An arginine juts from a short helix of our target, the DNA-directed RNA polymerase subunit epsilon of Lactobacillaceae, offering both a positive charge to pair with and a long side chain to lie against. Every verdict on binding here comes from a computed assessment of a computed structure, not from measurement.

Target: MIYKVLYQPNPQENPKRESTKSLYLNANTEAEVRDLIRDNTSYTVEYIQPLAGKHLEFEQKEPGFKITEFK

Starting minibinder, 90 residues: GEEEEEEEEEKKLRKLLKGAKRERDVFIKVLQFLKGEESSIFEKIFRSKDSKKKRLKKIKKFIKKLVKEKKISKKVGKIIAKNFAKVPDQ

This is the structural model for those sequences.
Amino acid sequence: MIYKVLYQPNPQENPKRESTKSLYLNANTEAEVRDLIRDNTSYTVEYIQPLAGKHLEFEQKEPGFKITEFK
Amino acid sequence: GEEEEEEEEEKKLRKLLKGAKRERDVFIKVLQFLKGEESSIFEKIFRSKDSKKKRLKKIKKFIKKLVKEKKISKKVGKIIAKNFAKVPDQ
């Protein structure tokens, strides 16, 4: 399942509306998404939402849509 | 019934938004109530480079559309709009 994650990229800065970023992950659960972010980044997660159906199609049409993969 | 479900949803939203002090806090919490592409459209409004005043107008217009389409109740829409209006841009 594809998840959209809203996050703050720099944990050393105060969170701001303008610094909020998003990424997309393929995972089976929200817990797995949190583990992937914790294990592979320093990001502070603000929100996780699953994408499916028309919502996923909407997001896939956005410029720069890309599934993030950690290796 | 429908009226009871709306009251329960309204109570949950009020409780969730209690203590939200910044626009970003209200935005993240409201995303939990939006479904489908509405959340992505709302996010675009929130992340725009518009002034707080202009952004608030867009938020109110979007909320009015959601109420008209019956995706949220009129009472829920008023709660969302009020909470965005009362917090600073941060």

That arginine is the target's Arg17. The site continues across strands bearing Lys4, Leu6, Glu46, Tyr47 and Gln49 to a helix bearing His55, Phe58 and Glu59. The binder meets this surface mainly with its second and third helices. In each round we compare a variant with the incumbent, the best design so far.

Could E37P+F46W give the binder a tighter hold on the target?

Prediction: Yes, a tighter hold. Both mutations lie in the binder's third helix. Glu37 rests only on the target's Phe58, whereas Pro37 also reaches Lys54 and His55. Trp46 keeps the phenylalanine's backbone hydrogen bond and packing with target Arg17, and adds Thr20. Proline suits the start of a helix, and tryptophan covers more surface, so either might help. Both pass into the new incumbent.

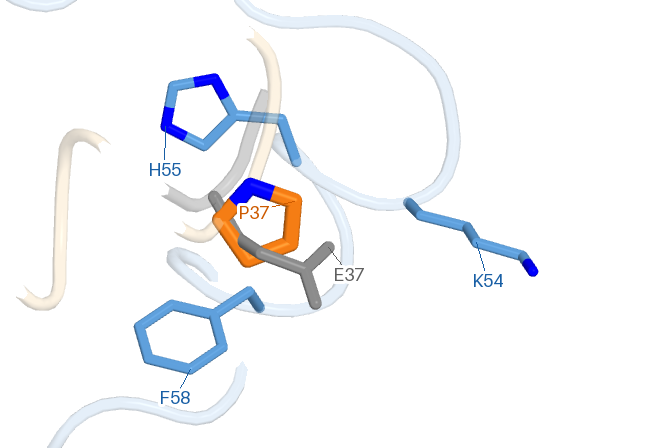
E37P beside target Lys54, His55 and Phe58, with the old side chain gray, the new one orange and the target's residues blue. Throughout, dashed lines are the polar contacts of just the one model drawn; only those that persist from model to model count as bonds in the text.

Does K12R+W46Y make this a weaker binder?

Prediction: No, binding is essentially unchanged. Position 12, in the binder's first helix, makes no lasting contact with either side chain. Tyr46 holds target Arg17 as tryptophan does but gives up Thr20, which the binder's Arg47 picks up, perhaps in compensation. The incumbent stays.

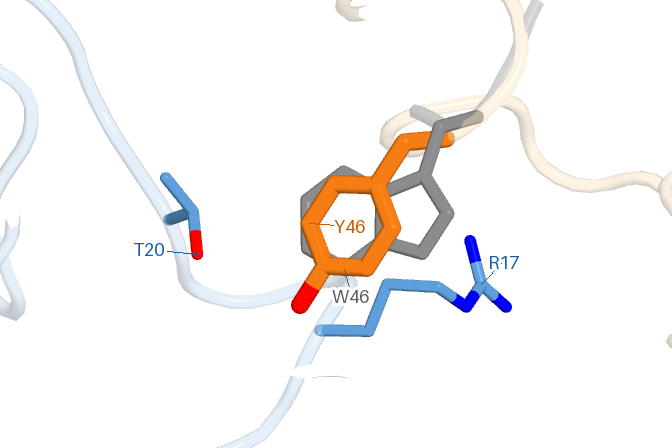
W46Y beside target Arg17 and Thr20.

How, does S48D+R55I fare against the incumbent?

Prediction: About equally. The binder's loop residue 48 bonds to target Arg17 through its backbone, which aspartate does as well as serine. Ile55, in the fourth helix, still leans on Arg17 without bringing a like charge near it. Other contacts come and go, the binder's Asp50 gaining a backbone bond to Arg17 while Asp89 loses its salt bridge there. These effects may cancel, and neither mutation is kept.

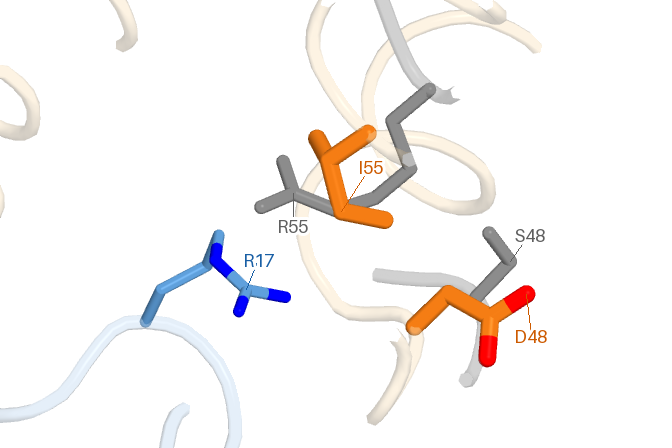
S48D+R55I around target Arg17.

Can you tell me whether S39Q+E43Q improves affinity?

Prediction: No, affinity drops. In the binder's third helix, Gln39 keeps serine's hydrogen bond to target Gln49 and adds one to Tyr47, but now merely touches His55. Gln43 escapes the like charge of target Glu59 and meets Leu6, yet trades the Lys4 salt bridge for hydrogen bonds to Lys4 and Gln49. The binder's Asp89 also loses its bridge to target Arg17. The new bonds apparently fail to repay the losses.

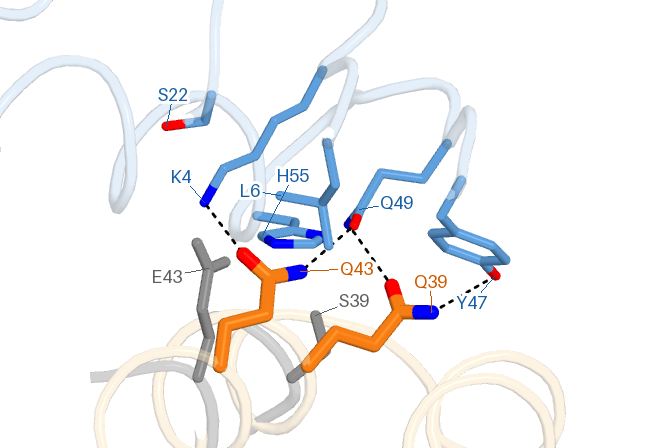
S39Q+E43Q among target Lys4, Leu6, Tyr47, Gln49 and His55.

Could W46F+S48E tighten the binder's grip?

Prediction: No, the grip loosens. Both binder positions keep their backbone bonds to target Arg17, but the smaller ring at 46 no longer reaches Thr20. Tyrosine loses that contact too without evident cost, so it is an incomplete explanation, and Glu48 may share the responsibility.

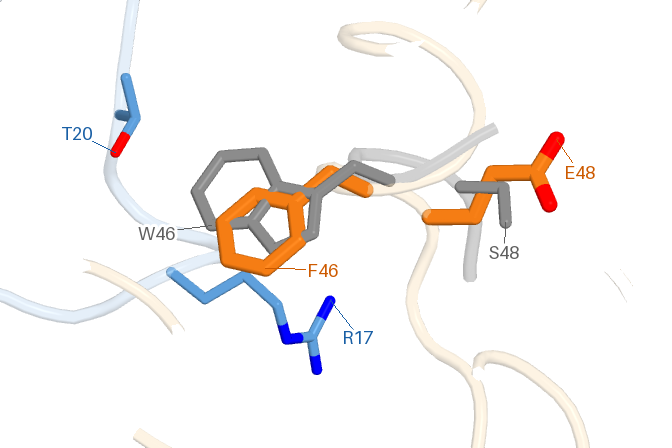
W46F+S48E beside target Arg17 and Thr20.

Does R24K+S40Q weaken binding?

Prediction: Yes, greatly. Lys24, in the binder's second helix, preserves the salt bridge to target Glu46 but leaves Pro15. In the third helix, little Ser40 hydrogen-bonds to both His55 and Glu59 of the target. Glutamine stretches toward Glu62 and drops the His55 bond. This spot may have room only for a short side chain, though we cannot separate the two mutations.

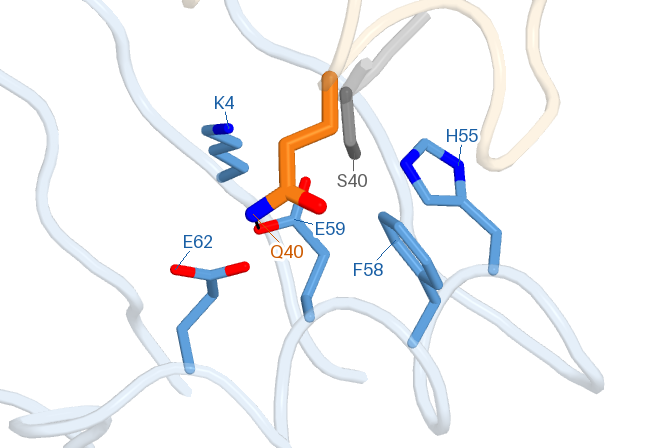
S40Q among target His55, Phe58, Glu59 and Glu62.

How does P37S+W46K compare with the incumbent?

Prediction: It fares far worse. The variant cannot be placed reliably on the target, so we have no new contacts to read. It gives up the proline lying against target Lys54, His55 and Phe58, and exchanges the ring beside Arg17 for a positive charge. Lost packing and repulsion are both plausible causes.

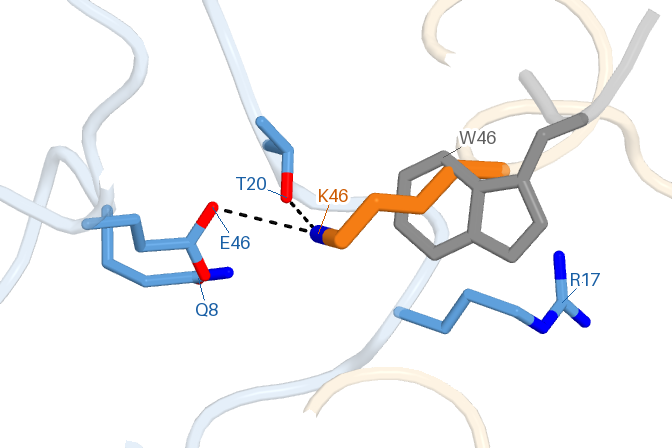
W46K with target Gln8, Arg17, Thr20 and Glu46.

Would you say that Q32F+R55E raises affinity?

Prediction: No, affinity falls sharply. Phe32, in the binder's second helix, lies on target Tyr47 just as glutamine does. Glu55 turns a like-charge encounter with target Arg17 into a salt bridge, which sounds attractive. But Arg17 loses its backbone bond from the binder's Ser48 and its bridge with Asp89. A new partner may displace more useful ones, although Phe32 could also be costly.

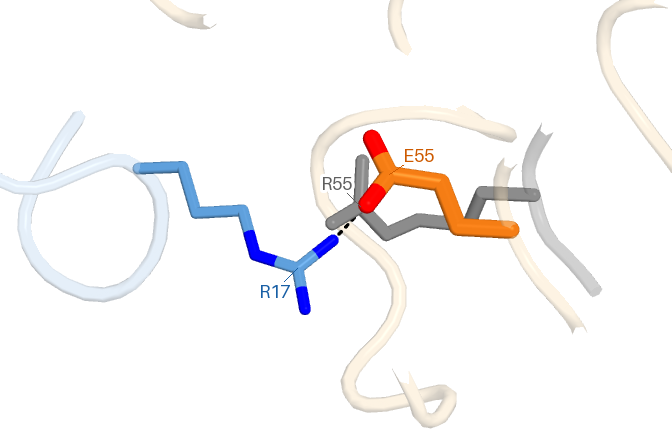
R55E beside target Arg17.

Might R47G+D89A give a firmer hold?

Prediction: No, a looser one. The binder's Arg47, ending the third helix, hydrogen-bonds to the target's Thr20 backbone and Ser22 and lies along Lys21. Glycine only grazes Arg17. Near the binder's tail, Ala89 cannot replace the aspartate's salt bridge to Arg17. Both mutations strip away polar contacts, and either could account for the decline.

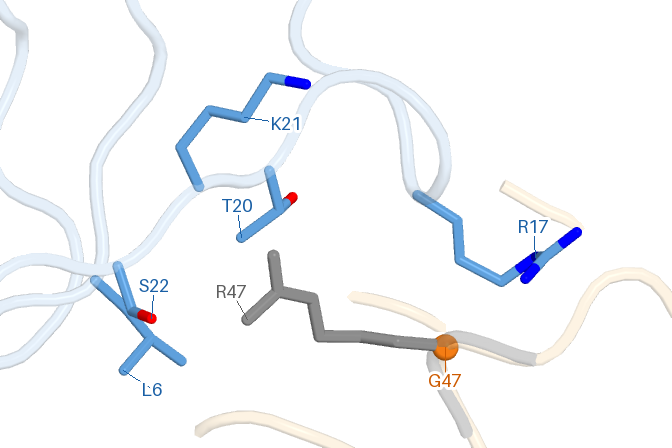
R47G near target Arg17, Thr20, Lys21 and Ser22.

Is the binder any weaker with E43F+R47N?

Prediction: No, it binds about as well. Phe43 forfeits the bridge to target Lys4 but settles against Leu6 and Thr20, and Asn47 bonds to the backbone of Arg17 and Thr20. The binder's Gln90 also gains contacts with target Lys16, Arg17 and Glu18. So the charges at 43 and 47 seem replaceable when other contacts fill in. The incumbent stands.

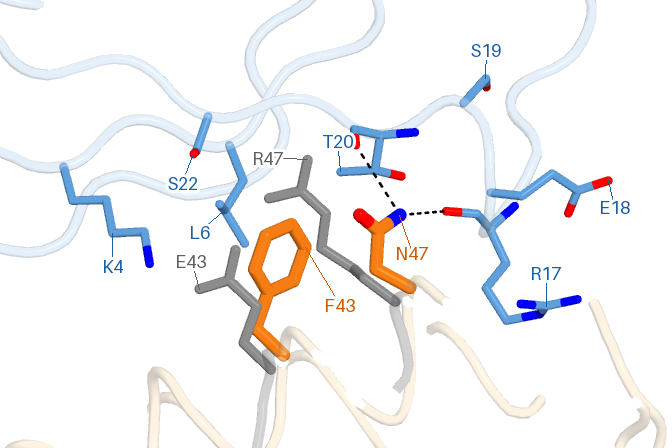
E43F+R47N among target Lys4, Leu6, Arg17, Thr20 and Ser22.

Briefly, how does G36P+P37A fare against the target?

Prediction: Far worse than the incumbent. No trustworthy bound arrangement emerges. The binder's Gly36 sits in the loop before the third helix and makes a backbone hydrogen bond to target His55. Proline restricts the backbone and lacks an amide hydrogen, so it may disrupt this turn, while Ala37 offers less surface than the ring it replaces.

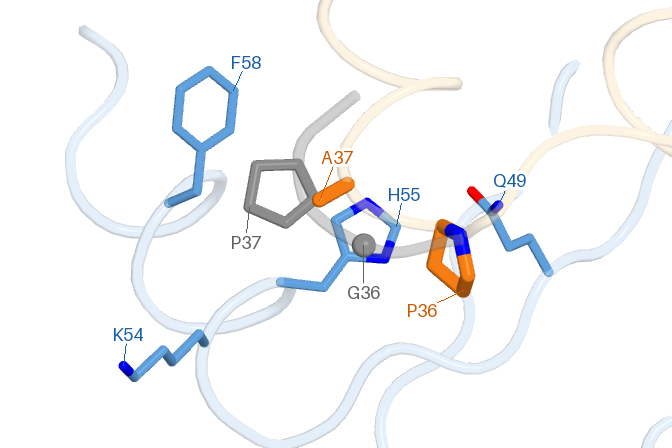
G36P+P37A with target Gln49, Lys54, His55 and Phe58.

Can you tell me whether W46Y+D89E improves affinity?

Prediction: Yes, affinity improves. Tyr46 again keeps target Arg17 and leaves Thr20 to the binder's Arg47. Glu89 retains the salt bridge to Arg17, despite coming near the target's negative Glu18. Since W46Y makes little difference alongside K12R, we may suspect that glutamate's longer reach helps, but D89E is never tested alone. Both mutations enter the new incumbent.

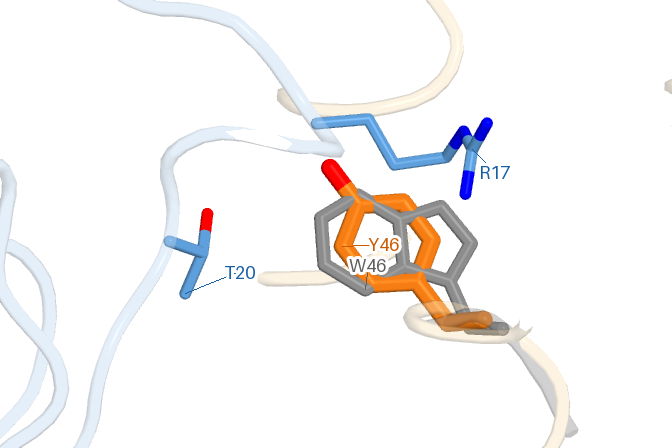
W46Y next to target Arg17 and Thr20.

Could S40T+Y46F strengthen the hold on the target?

Prediction: No, the hold is much looser. Thr40 keeps serine's bonds to target His55 and Glu59 and now also presses against Glu59. Phe46 keeps its Arg17 contacts, while the binder's Arg47 stops packing against target Thr20. Threonine's extra methyl may crowd its neighbors, or tyrosine's hydroxyl may matter, but such modest contact changes hardly explain so large a fall.

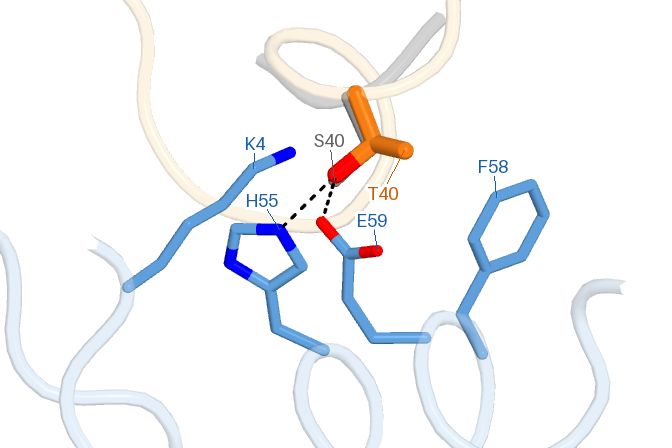
S40T among target Lys4, His55, Phe58 and Glu59.

Does F27L+L31F make a weaker binder?

Prediction: Yes, much weaker. This swap moves an aromatic ring one turn along the binder's second helix. Leu27 loses target Leu6, while Phe31 reaches it in addition to Tyr47. The binder's Ser39 also loses its bond to target His55, and Glu43 its contact with Leu6. The composition is the same, so where the bulk sits seems to matter over these strands.

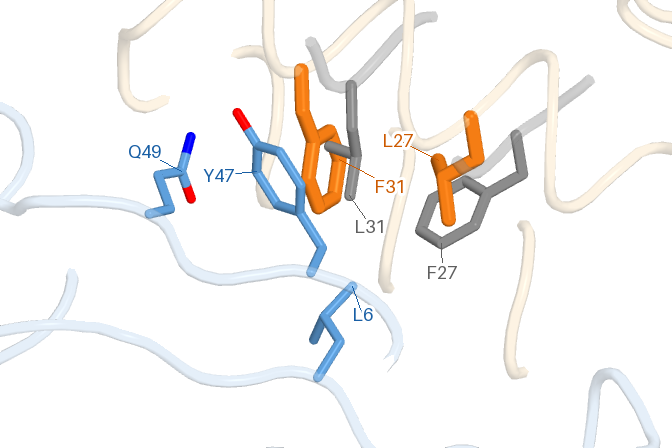
F27L+L31F against target Leu6, Tyr47 and Gln49.

How does F27W+P37W measure up to the incumbent?

Prediction: It fares far worse. Each tryptophan meets the same target partners as its predecessor, Leu6 for position 27 and His55 and Phe58 for position 37. The binder's Ser39 loses its His55 bond. The larger rings gain no new partners and may spoil the fit, though the contacts alone do not establish that.

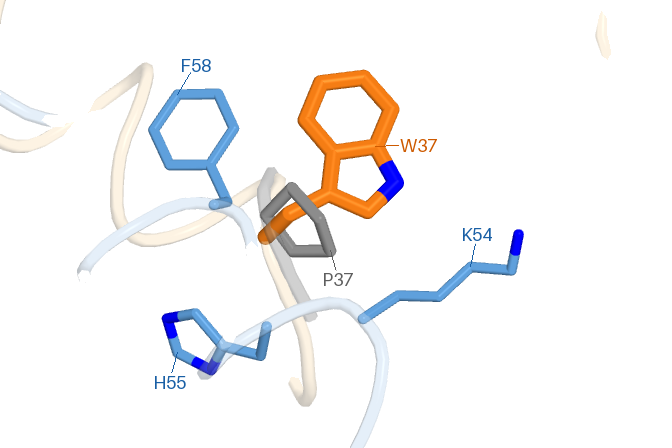
P37W beside target Lys54, His55 and Phe58.

Would you expect I28V+I41V to improve affinity?

Prediction: No, affinity drops. Each mutation removes a single carbon. Ile28, in the binder's second helix, rests on target Tyr47, and Ile41, in the third, on Phe58. The valines only skim those rings, and the bond from the binder's Ser39 to target His55 disappears. Thinner hydrophobic packing is a likely cause.

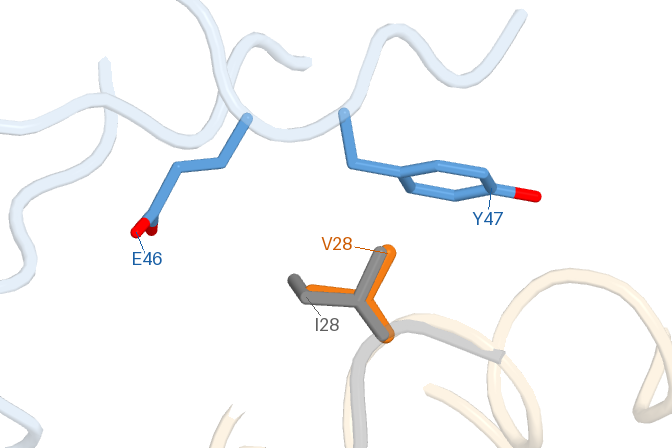
I28V near target Glu46 and Tyr47.

Could P37E+K44R make the binder hold on more tightly?

Prediction: No, the hold stays similar. Glu37 keeps target Phe58 but lets go of His55, as does the binder's Ser39. Further along the third helix, Arg44 maintains lysine's salt bridge to target Glu62 and adds packing against Phe58 and Glu62. Either arginine offsets the loss or the proline contributes little. Notice that losing the Ser39 bond need not be costly. The incumbent remains.

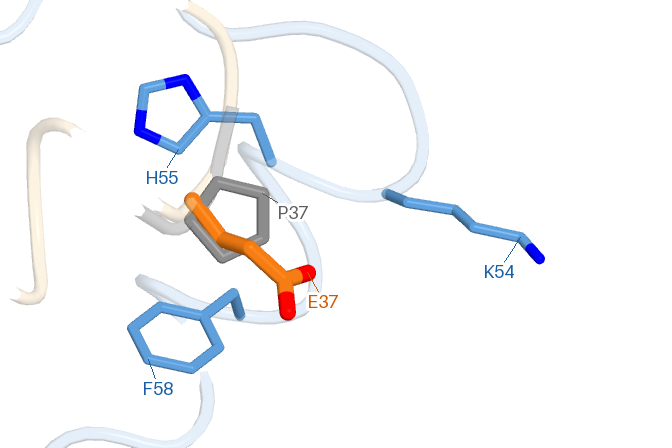
P37E beside target Lys54, His55 and Phe58.

Does G36T+E43Y weaken the binder?

Prediction: Yes, severely. The variant's position on the target is too uncertain to interpret. Tyr43 removes the charge that pairs with target Lys4, but phenylalanine is tolerated there alongside R47N. Suspicion therefore leans toward Thr36, whose branched side chain may not suit the turn that glycine makes beside target His55.

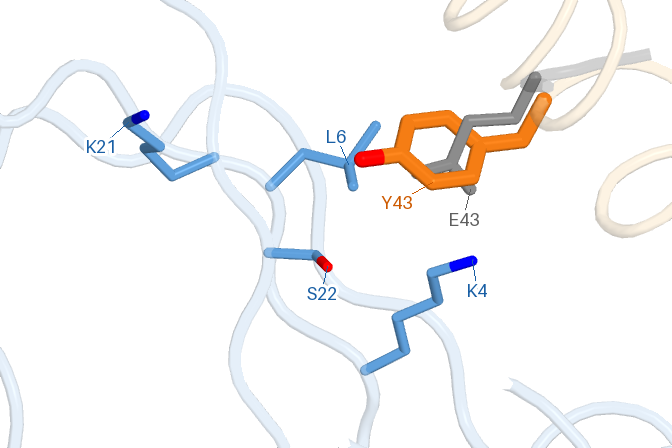
E43Y with target Lys4, Leu6, Lys21 and Ser22.

The best design overall is the incumbent from the twelfth round. It carries E37P+F46Y+D89E relative to the start, is predicted to bind far better, and has a confidently modelled interface.

Final sequence: GEEEEEEEEEKKLRKLLKGAKRERDVFIKVLQFLKGPESSIFEKIYRSKDSKKKRLKKIKKFIKKLVKEKKISKKVGKIIAKNFAKVPEQ

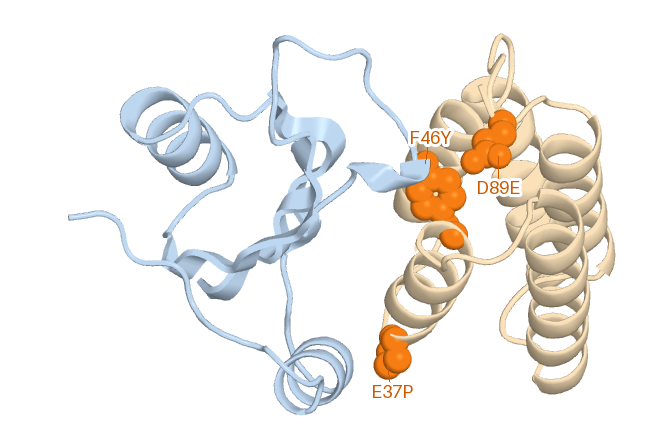
The final complex, with the target pale blue, the binder pale orange and side chains that differ from the start as orange spheres.

What, then, does this target want from a binder? Because mutations come in pairs, our reading of any one position is an inference. Around target Arg17, the predictions favor tyrosine or tryptophan at binder position 46, backbone hydrogen bonds from 46 and 48, and an acid at 89, glutamate in the best design. Position 47 appears to need a side chain that can bond to the target's backbone at Thr20.

Over the strands, they favor fitted hydrophobic side chains: the binder's Phe27 on target Leu6, and Ile28 and Leu31 on target Tyr47, with Arg24 pairing with target Glu46. Against the target's His55, Phe58 and Glu59, they favor the binder's flexible Gly36, small polar Ser39 and Ser40, and full-sized Ile41, with a positive residue at 44 for target Glu62. Binder positions 37 and 43 allow some latitude, depending on the accompanying mutation.

The predictions discourage replacing the binder's Gly36, enlarging Ser40, moving or enlarging the ring at 27, trimming the isoleucines, and placing lysine at 46. They also counsel caution about adding a salt bridge to target Arg17 at the expense of the partners it already has.